The target is the ribonuclease VapC from Rhizobiaceae.

Target sequence: MRFMLDTNIVSAIVRDPRGKVFERLAEVGEQNVFISIITHGEVWYGVKKNGSEELARKVAAVTRRFYVAPLNLPVDQRYADIRQALRQGKNIGPNDLWIAAHALVLDAVLVTNNESEFSRVPGLKIENWLR

Starting minibinder: MDKEGYLREKEEIVEELYRVYKKALPELSDEEARREAEHIVNHAASSFIVAGKGTDALVEDNVQVIRDMGTPPEDVEEGRRILLKFKEVWKKYQ

Here is the predicted structure of the unmutated complex.
């Protein structure tokens, strides 16, 4: 089983390296855990915006542990399907929609603490490792 | 699949990379070097699992992780050779 961590979960590891997320990581096996290139970009934008060299080192140490999955076909088609299906009601954030599509195409469980947003995505498997 | 055989050969790969890191980055403690060797092998396995295949291009992505540790170029080449071996181990047990 494959687990994709979202941006908030990666940030939680950076803040608490031996917390609940690390316990679950050990249980599922680190080789089964990865992140989307979208998440990697969001995390590094946060680093660039902050400007702290200490934060950059911490983020680098955490993110180098996880394979960064590229966006390939047919993530674009899945993105379009989800966006169309959810056009009524509140929008999912733009990058979160790409992350959801990415997880679906890779048949991965999305690990997130934003269950209310992602639960609206049909067929998406969700776990919350901060609960 | 032969899960015990895979785990044994994977651990042999970790041991080889541990020795590379101990030689290349002598400031690392034994525990740190083993942890980094485990991390890179798991990172490589994850890339193969996500892609559904082991390729030389994926190995190169993983070699960059070794390089990012500050590993000298000649030791990066040894790390590449070991990760290419791991790719074959991973493929063997699929």
């Amino acid at each position: 089983m494959r687990f994709m961590l979202d941006t908030n979960i990666v940030s939680a590891i950076v803040r608490d390296p031996r917390g609940k997320v690390f316990e679950r990581l050990a249980e599922v096996g680190e080789q089964n855990v990865f992140i989307s290139i979208i998440t990697h970009g969001e995390v590094w934008y946060g680093v660039k915006k902050n400007g702290s060299e200490e934060l950059a080192r911490k983020v680098a140490a955490v993110t180098r542990r996880f394979y960064v999955a590229p966006l390939n076909l047919p993530v674009d088609q899945r993105y379009a399907d989800i966006r169309q299906a959810l056009r009524q009601g509140k929008n999912i954030g733009p990058n979160d929609l790409w992350i959801a599509a990415h997880a679906l195409v890779l048949d991965a469980v999305l690990v997130t603490n934003n269950e209310s947003e992602f639960s609206r995505v049909p067929g998406l498997k969700i776990e919350n490792w901060l609960r | 699949m032969d899960k015990e055989g895979y785990l044994r050969e994977k651990e042999e790969i970790v041991e080889e990379l541990y020795r590379v890191y101990k030689k290349a980055l002598p400031e690392l403690s034994d525990e740190e070097a083993r942890r980094e060797a485990e991390h890179i092998v798991n990172h490589a396995a994850s890339s193969f699992i996500v892609a559904g295949k082991g390729t030389d291009a994926l190995v190169e992505d993983n070699v960059q992780v070794i390089r990012d540790m500050g590993t000298p170029p000649e030791d990066v080449e040894e790390g590449r050779r070991i990760l290419l071996k791991f790719k074959e181990v991973w493929k063997k047990y699929q």

All structures and binding changes described here are computational predictions, not measurements.

## Trial 1: E36R

What happens when E36R reverses a charge on the binder's second helix?

Prediction: The mutant ranks lower than the parent sequence. E36 forms a salt bridge with the target's R64, and with arginine in its place the model finds no reliable binding pose. The likely cause is that an attraction between opposite charges becomes a repulsion.

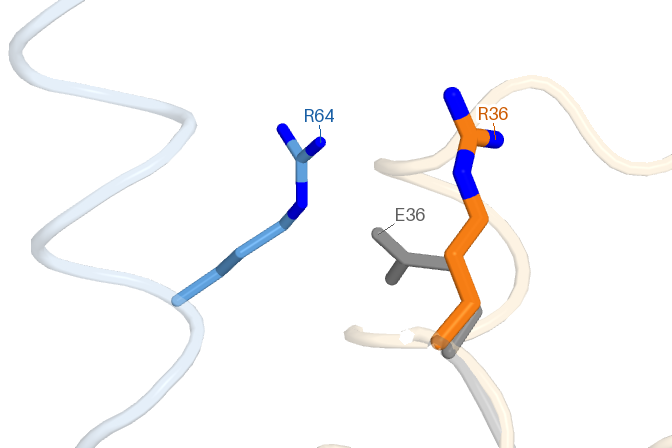
E36R beside the target's R64, with the old side chain in gray, the new one in orange and target residues in blue. These views use one predicted model apiece and draw its polar contacts as dashes; the discussion ignores those that don't recur across predictions.

## Trial 2: Y6N

How does Y6N, a smaller polar residue on the first helix, fare?

Prediction: The ranking is essentially unchanged, and the parent sequence stays. Y6 only grazes the target's Q31, and asparagine makes no lasting contact. The binder's K10 and S46 also lose their hydrogen bonds to Q31, and A45 its packing there, apparently at little cost.

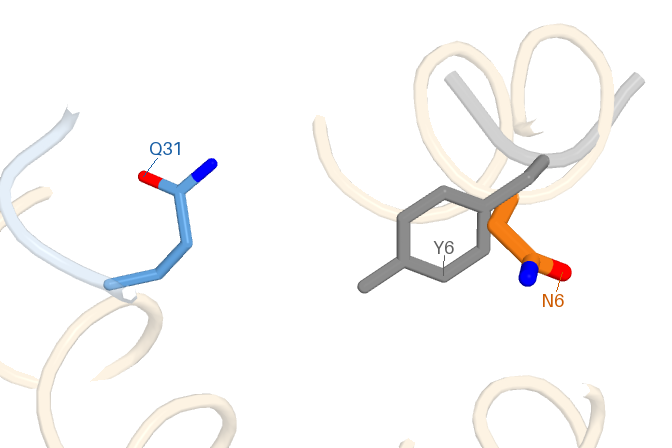
Y6N with the target's Q31.

## Trial 3: H39Q and N42Y

What do H39Q and N42Y do together on the second helix?

Prediction: Predicted affinity decreases sharply. In the parent sequence, H39 hydrogen-bonds to the target's E30 and rests against R65, while N42 lies against E30 and Q31. The double mutant has no dependable pose. Losing the histidine ring or adding a bulky tyrosine could each be responsible.

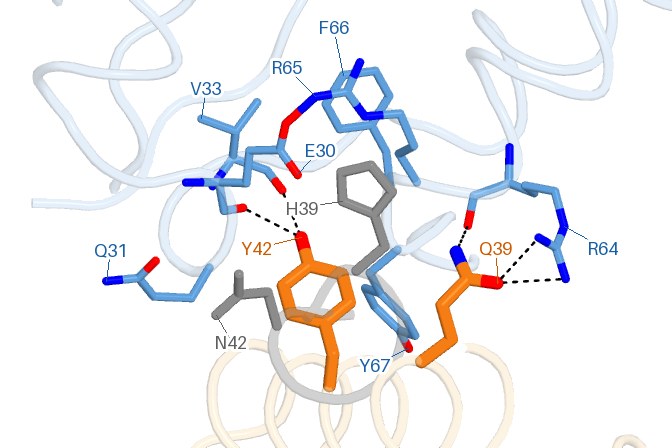
H39Q and N42Y with the target's E30, Q31, V33 and R64 through Y67.

## Trial 4: I49V

Does shortening a side chain on the second helix with I49V matter?

Prediction: This design ranks far lower. I49 packs against the target's R2 and Q31, and the valine version cannot be placed with confidence. Valine is just one carbon smaller, which suggests that isoleucine's extra reach matters here.

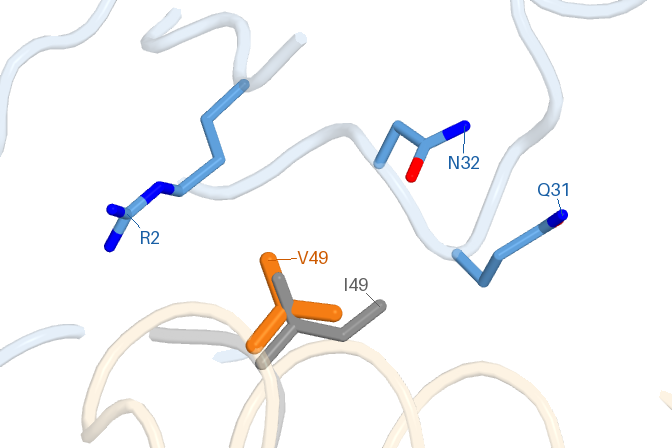
I49V with the target's R2, Q31 and N32.

## Trial 5: H39Q and N42G

What if H39Q is paired with N42G?

Prediction: Again, predicted affinity falls steeply. No credible pose emerges to replace the contacts of H39 and N42 around the target's E30. Glycine removes a side chain and tends to loosen helices. H39Q is common to both double mutants, but it is never tested alone, so its share of the loss is unknown.

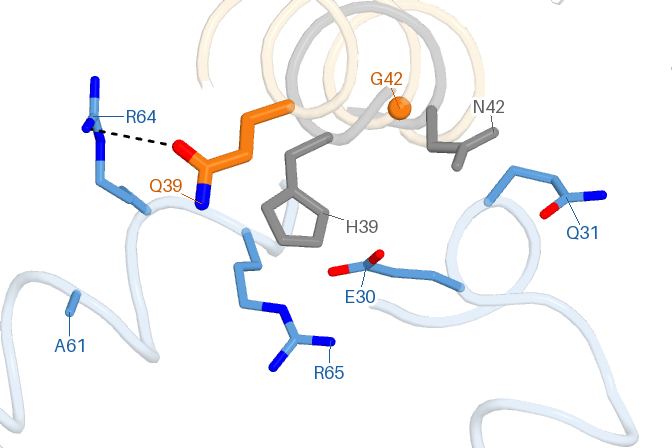
H39Q and N42G with the target's E30, Q31, A61, R64 and R65.

## Trial 6: S46G

What is the effect of S46G, which removes a small side chain from the second helix?

Prediction: The mutant ranks far below the parent sequence. S46 hydrogen-bonds to the backbone of the target's Q31 and V33 and nestles against Q31. With glycine, the pose becomes uncertain. Serine's hydroxyl probably helps fix the helix in place, and glycine's flexibility may add to the penalty.

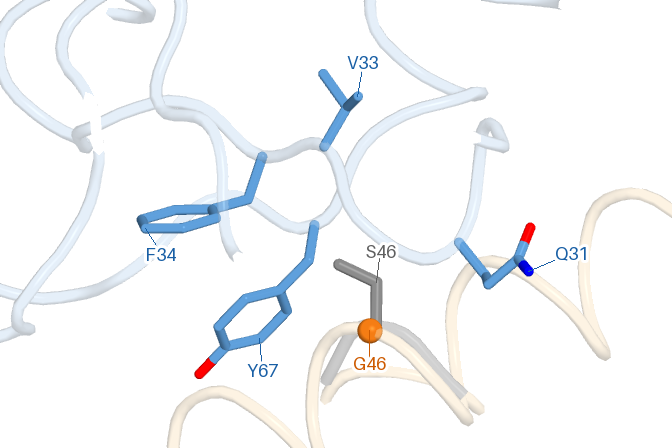
S46G with the target's Q31, V33, F34 and Y67.

## Trial 7: N42K

How does the binder respond to a positive charge from N42K?

Prediction: Predicted affinity decreases. Lysine might seem a natural partner for the target's E30, yet the model settles on no clear pose. Asparagine's compact fit against E30 and Q31 may matter more than charge, which would also agree with the tyrosine and glycine variants.

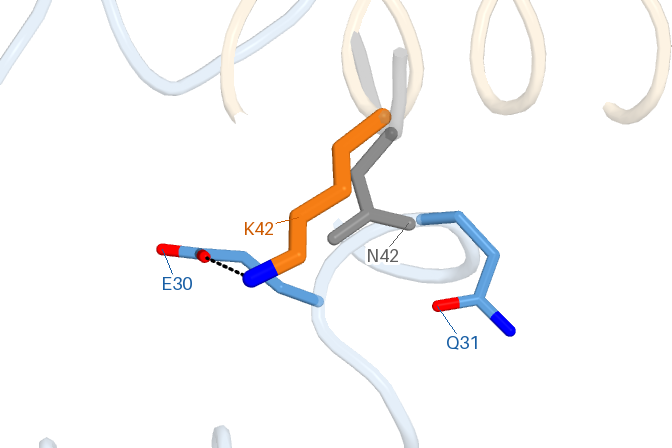
N42K with the target's E30 and Q31.

## Trial 8: Y6W and I40L

What comes of combining Y6W on the first helix with I40L on the second?

Prediction: The pair ranks higher and becomes the parent sequence. W6 brushes the target's Q31 much as tyrosine does, and neither residue at position 40 holds a contact with the target. The contacts do not explain the gain. Better packing within the binder is possible, but neither mutation can be credited individually.

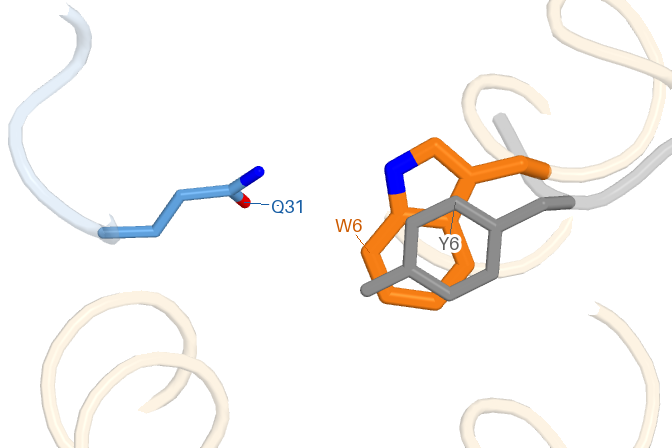
Y6W with the target's Q31.

## Trial 9: G54A

What does G54A change in the loop after the second helix?

Prediction: Predicted affinity increases, and A54 is carried forward. Neither glycine nor alanine steadily touches the target. Elsewhere, K10 loses its hydrogen bond to the target's Q31 and I49 its packing against R2, so contacts cannot account for the improvement. Alanine may help by making the loop less flexible.

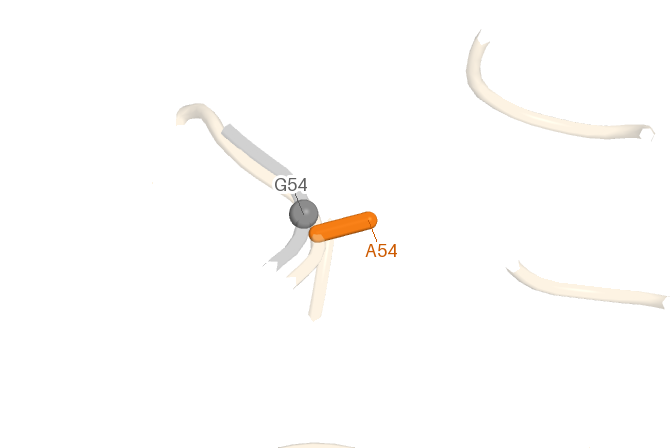
G54A, with no target residue close enough to be drawn.

## Trial 10: K10E

How does K10E, a charge reversal on the first helix, compare?

Prediction: It ranks much lower than the parent sequence. K10 now only skims the target's Q31. Glutamate has no stable contact, although I49 regains its packing against R2. Such small shifts hardly explain the drop. Repulsion from the target's E30, next to Q31, is one possibility.

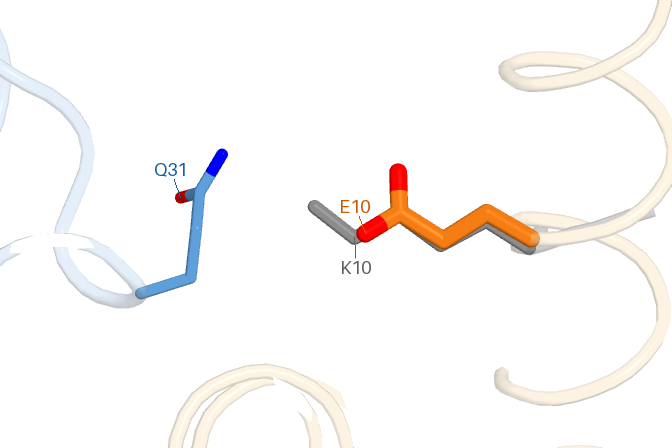
K10E with the target's Q31.

## Trial 11: E36Y

What happens when E36Y puts an aromatic ring on the second helix?

Prediction: There is a large decrease in predicted affinity. The salt bridge to the target's R64 gives way to a glancing contact, and the binder's H39 switches its hydrogen bond from E30 to R65. Aromatic rings can stack against arginine, but here tyrosine seems a poor substitute for a negative charge.

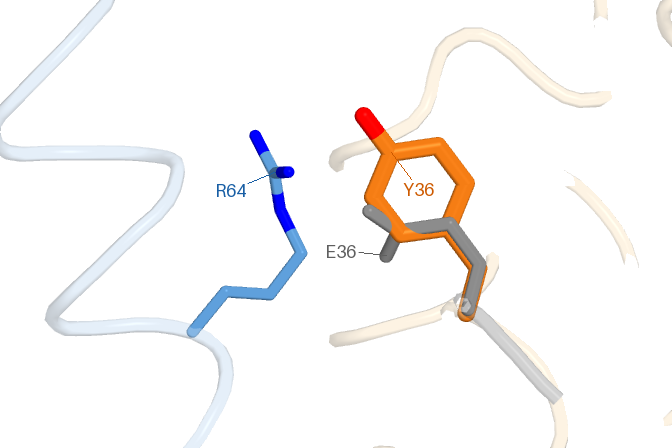
E36Y with the target's R64.

## Trial 12: A45G and M69L

How do A45G on the second helix and M69L on the third fare together?

Prediction: The combination ranks far lower. A45 sits against the target's Q31 and M69 against R64, and the mutant yields no trustworthy pose. Glycine gives up a methyl group, while branched leucine may follow the arginine less well than flexible methionine. Their effects cannot be separated.

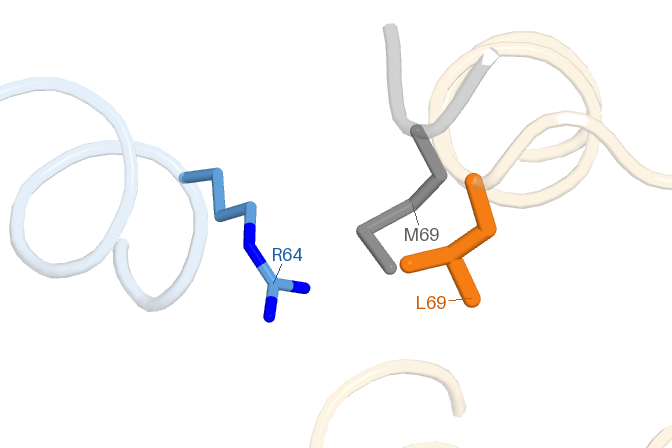
M69L with the target's R64.

## Trial 13: A45S

What about adding a hydroxyl with A45S?

Prediction: Predicted affinity goes down. Serine packs against the target's Q31 just as alanine does, so the contacts offer no explanation. Alanine favors helices more than serine or glycine, which could contribute to both results at this position.

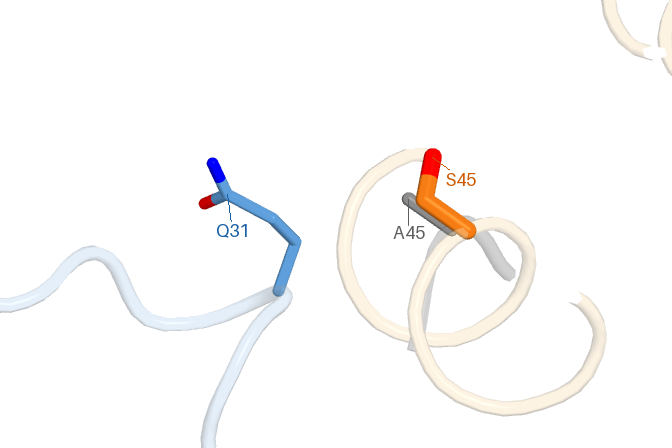
A45S with the target's Q31.

## Trial 14: E36Q

What does E36Q do by keeping the side chain's shape and removing its charge?

Prediction: The design ranks lower. Glutamine makes only marginal contact with the target's R64, and renewed packing between I49 and R2 does not compensate. Arginine, tyrosine and glutamine all fall short of glutamate here, pointing to the negative charge as the useful feature.

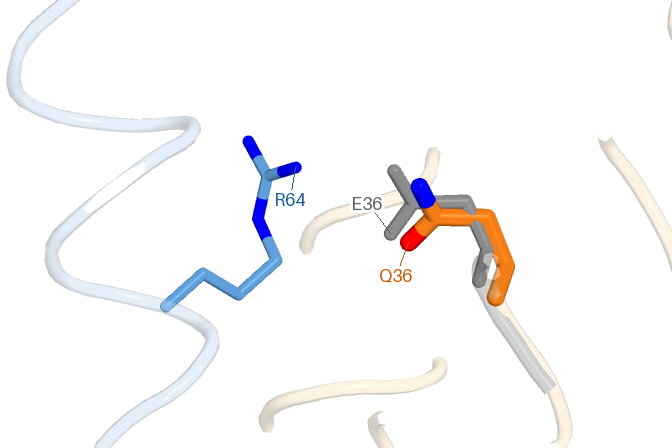
E36Q with the target's R64.

## Trial 15: H43R

How does H43R, a longer, positively charged side chain on the second helix, compare?

Prediction: Predicted affinity increases greatly, and R43 joins the parent sequence. H43 hydrogen-bonds to the backbone of the target's F66 and packs against F66 and Y67. Arginine keeps all of this, adds a hydrogen bond to the backbone of R64, and lies along R65. Its length and hydrogen-bond donors probably let it reach backbone carbonyls well enough to outweigh the nearby positive charges.

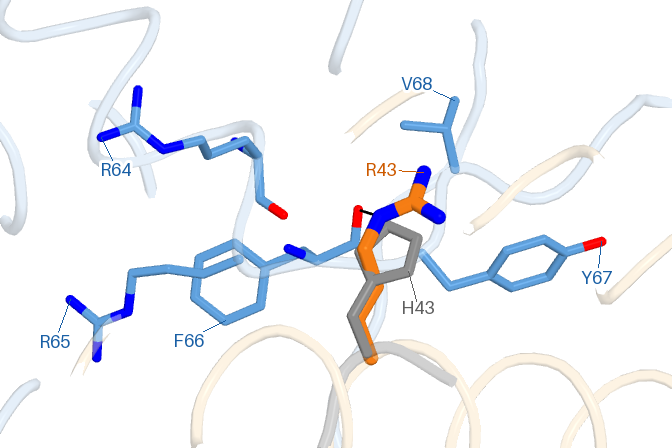
H43R with the target's R64, R65, F66, Y67 and V68.

## Trial 16: S47L

What follows from S47L, a larger hydrophobic residue on the second helix?

Prediction: The mutant ranks below the parent sequence. Leucine packs against the target's Y67, as serine does, but the binder's L58 on the third helix loses its own contact with that ring. The extra bulk appears to displace a useful neighbor.

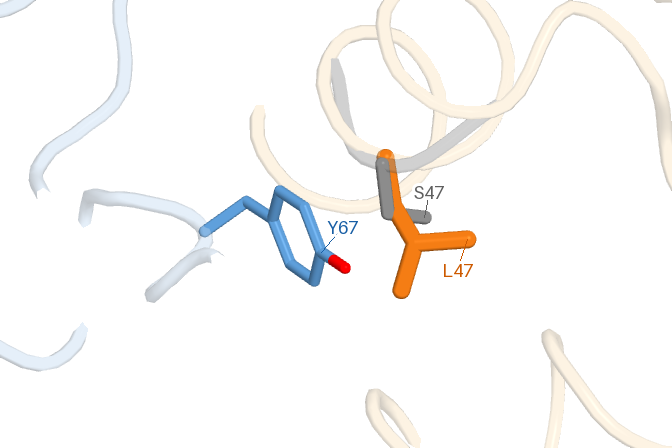
S47L with the target's Y67.

## Trial 17: S46V

What if S46V introduces a branched, nonpolar side chain?

Prediction: Predicted affinity drops substantially. Valine packs against the target's Q31, F34 and Y67, but serine's hydrogen bonds to the Q31 and V33 backbone are gone. The binder shifts, separating N42 from E30 and I49 from Q31. As with glycine, the missing hydroxyl is the likely problem.

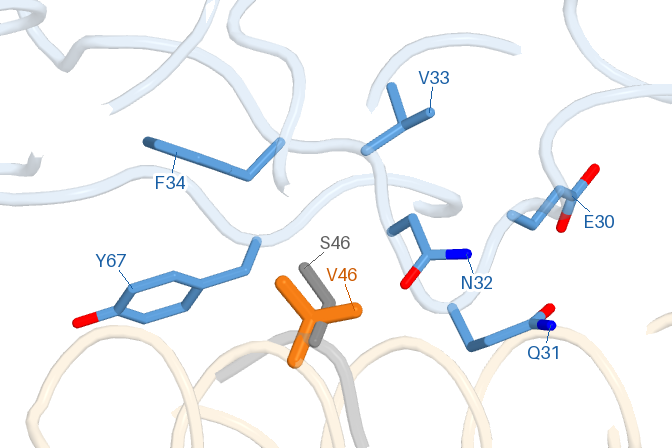
S46V with the target's E30 through F34 and Y67.

## What the target wants

The best design carries Y6W, I40L, H43R and G54A. It ranks far higher than the starting sequence, with a confidently predicted interface.

Final sequence: MDKEGWLREKEEIVEELYRVYKKALPELSDEEARREAEHLVNRAASSFIVAGKATDALVEDNVQVIRDMGTPPEDVEEGRRILLKFKEVWKKYQ

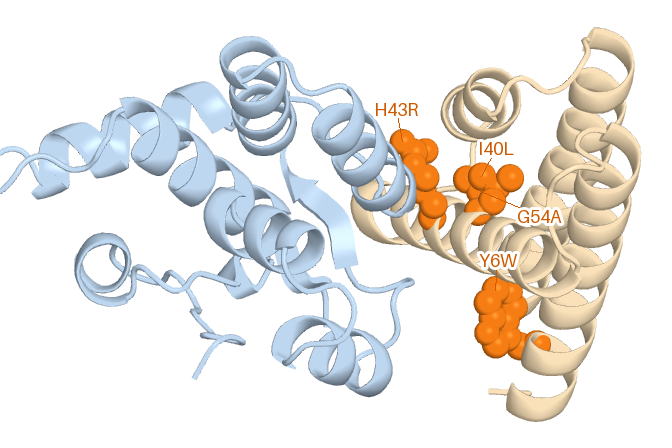
The final complex, with the target in pale blue, the binder in pale orange and the side chains that differ from the start as orange spheres.

The predictions favor a binder whose second helix grips the target's exposed backbone, with a long arginine at 43 reaching R64 and F66 and a small serine at 46 reaching Q31 and V33. They also favor a negative charge at 36, facing the target's R64.

Around the target's R2, E30 and Q31, the preferred binder residues remain H39, a compact N42 and a full-length I49. The binder's V50 covers the target's F34, Y67 and L106, while a small S47 leaves room for L58 against Y67. V65 and M69 on the third helix pack against the target's R64.

At the margins, the predictions support keeping K10 and A45 and adopting A54 and the W6 and L40 pair, though contacts explain little of this. They argue against removing the charge at 36 or the hydroxyl at 46, placing lysine at 42 or glutamate at 10, enlarging 47 and shortening 49.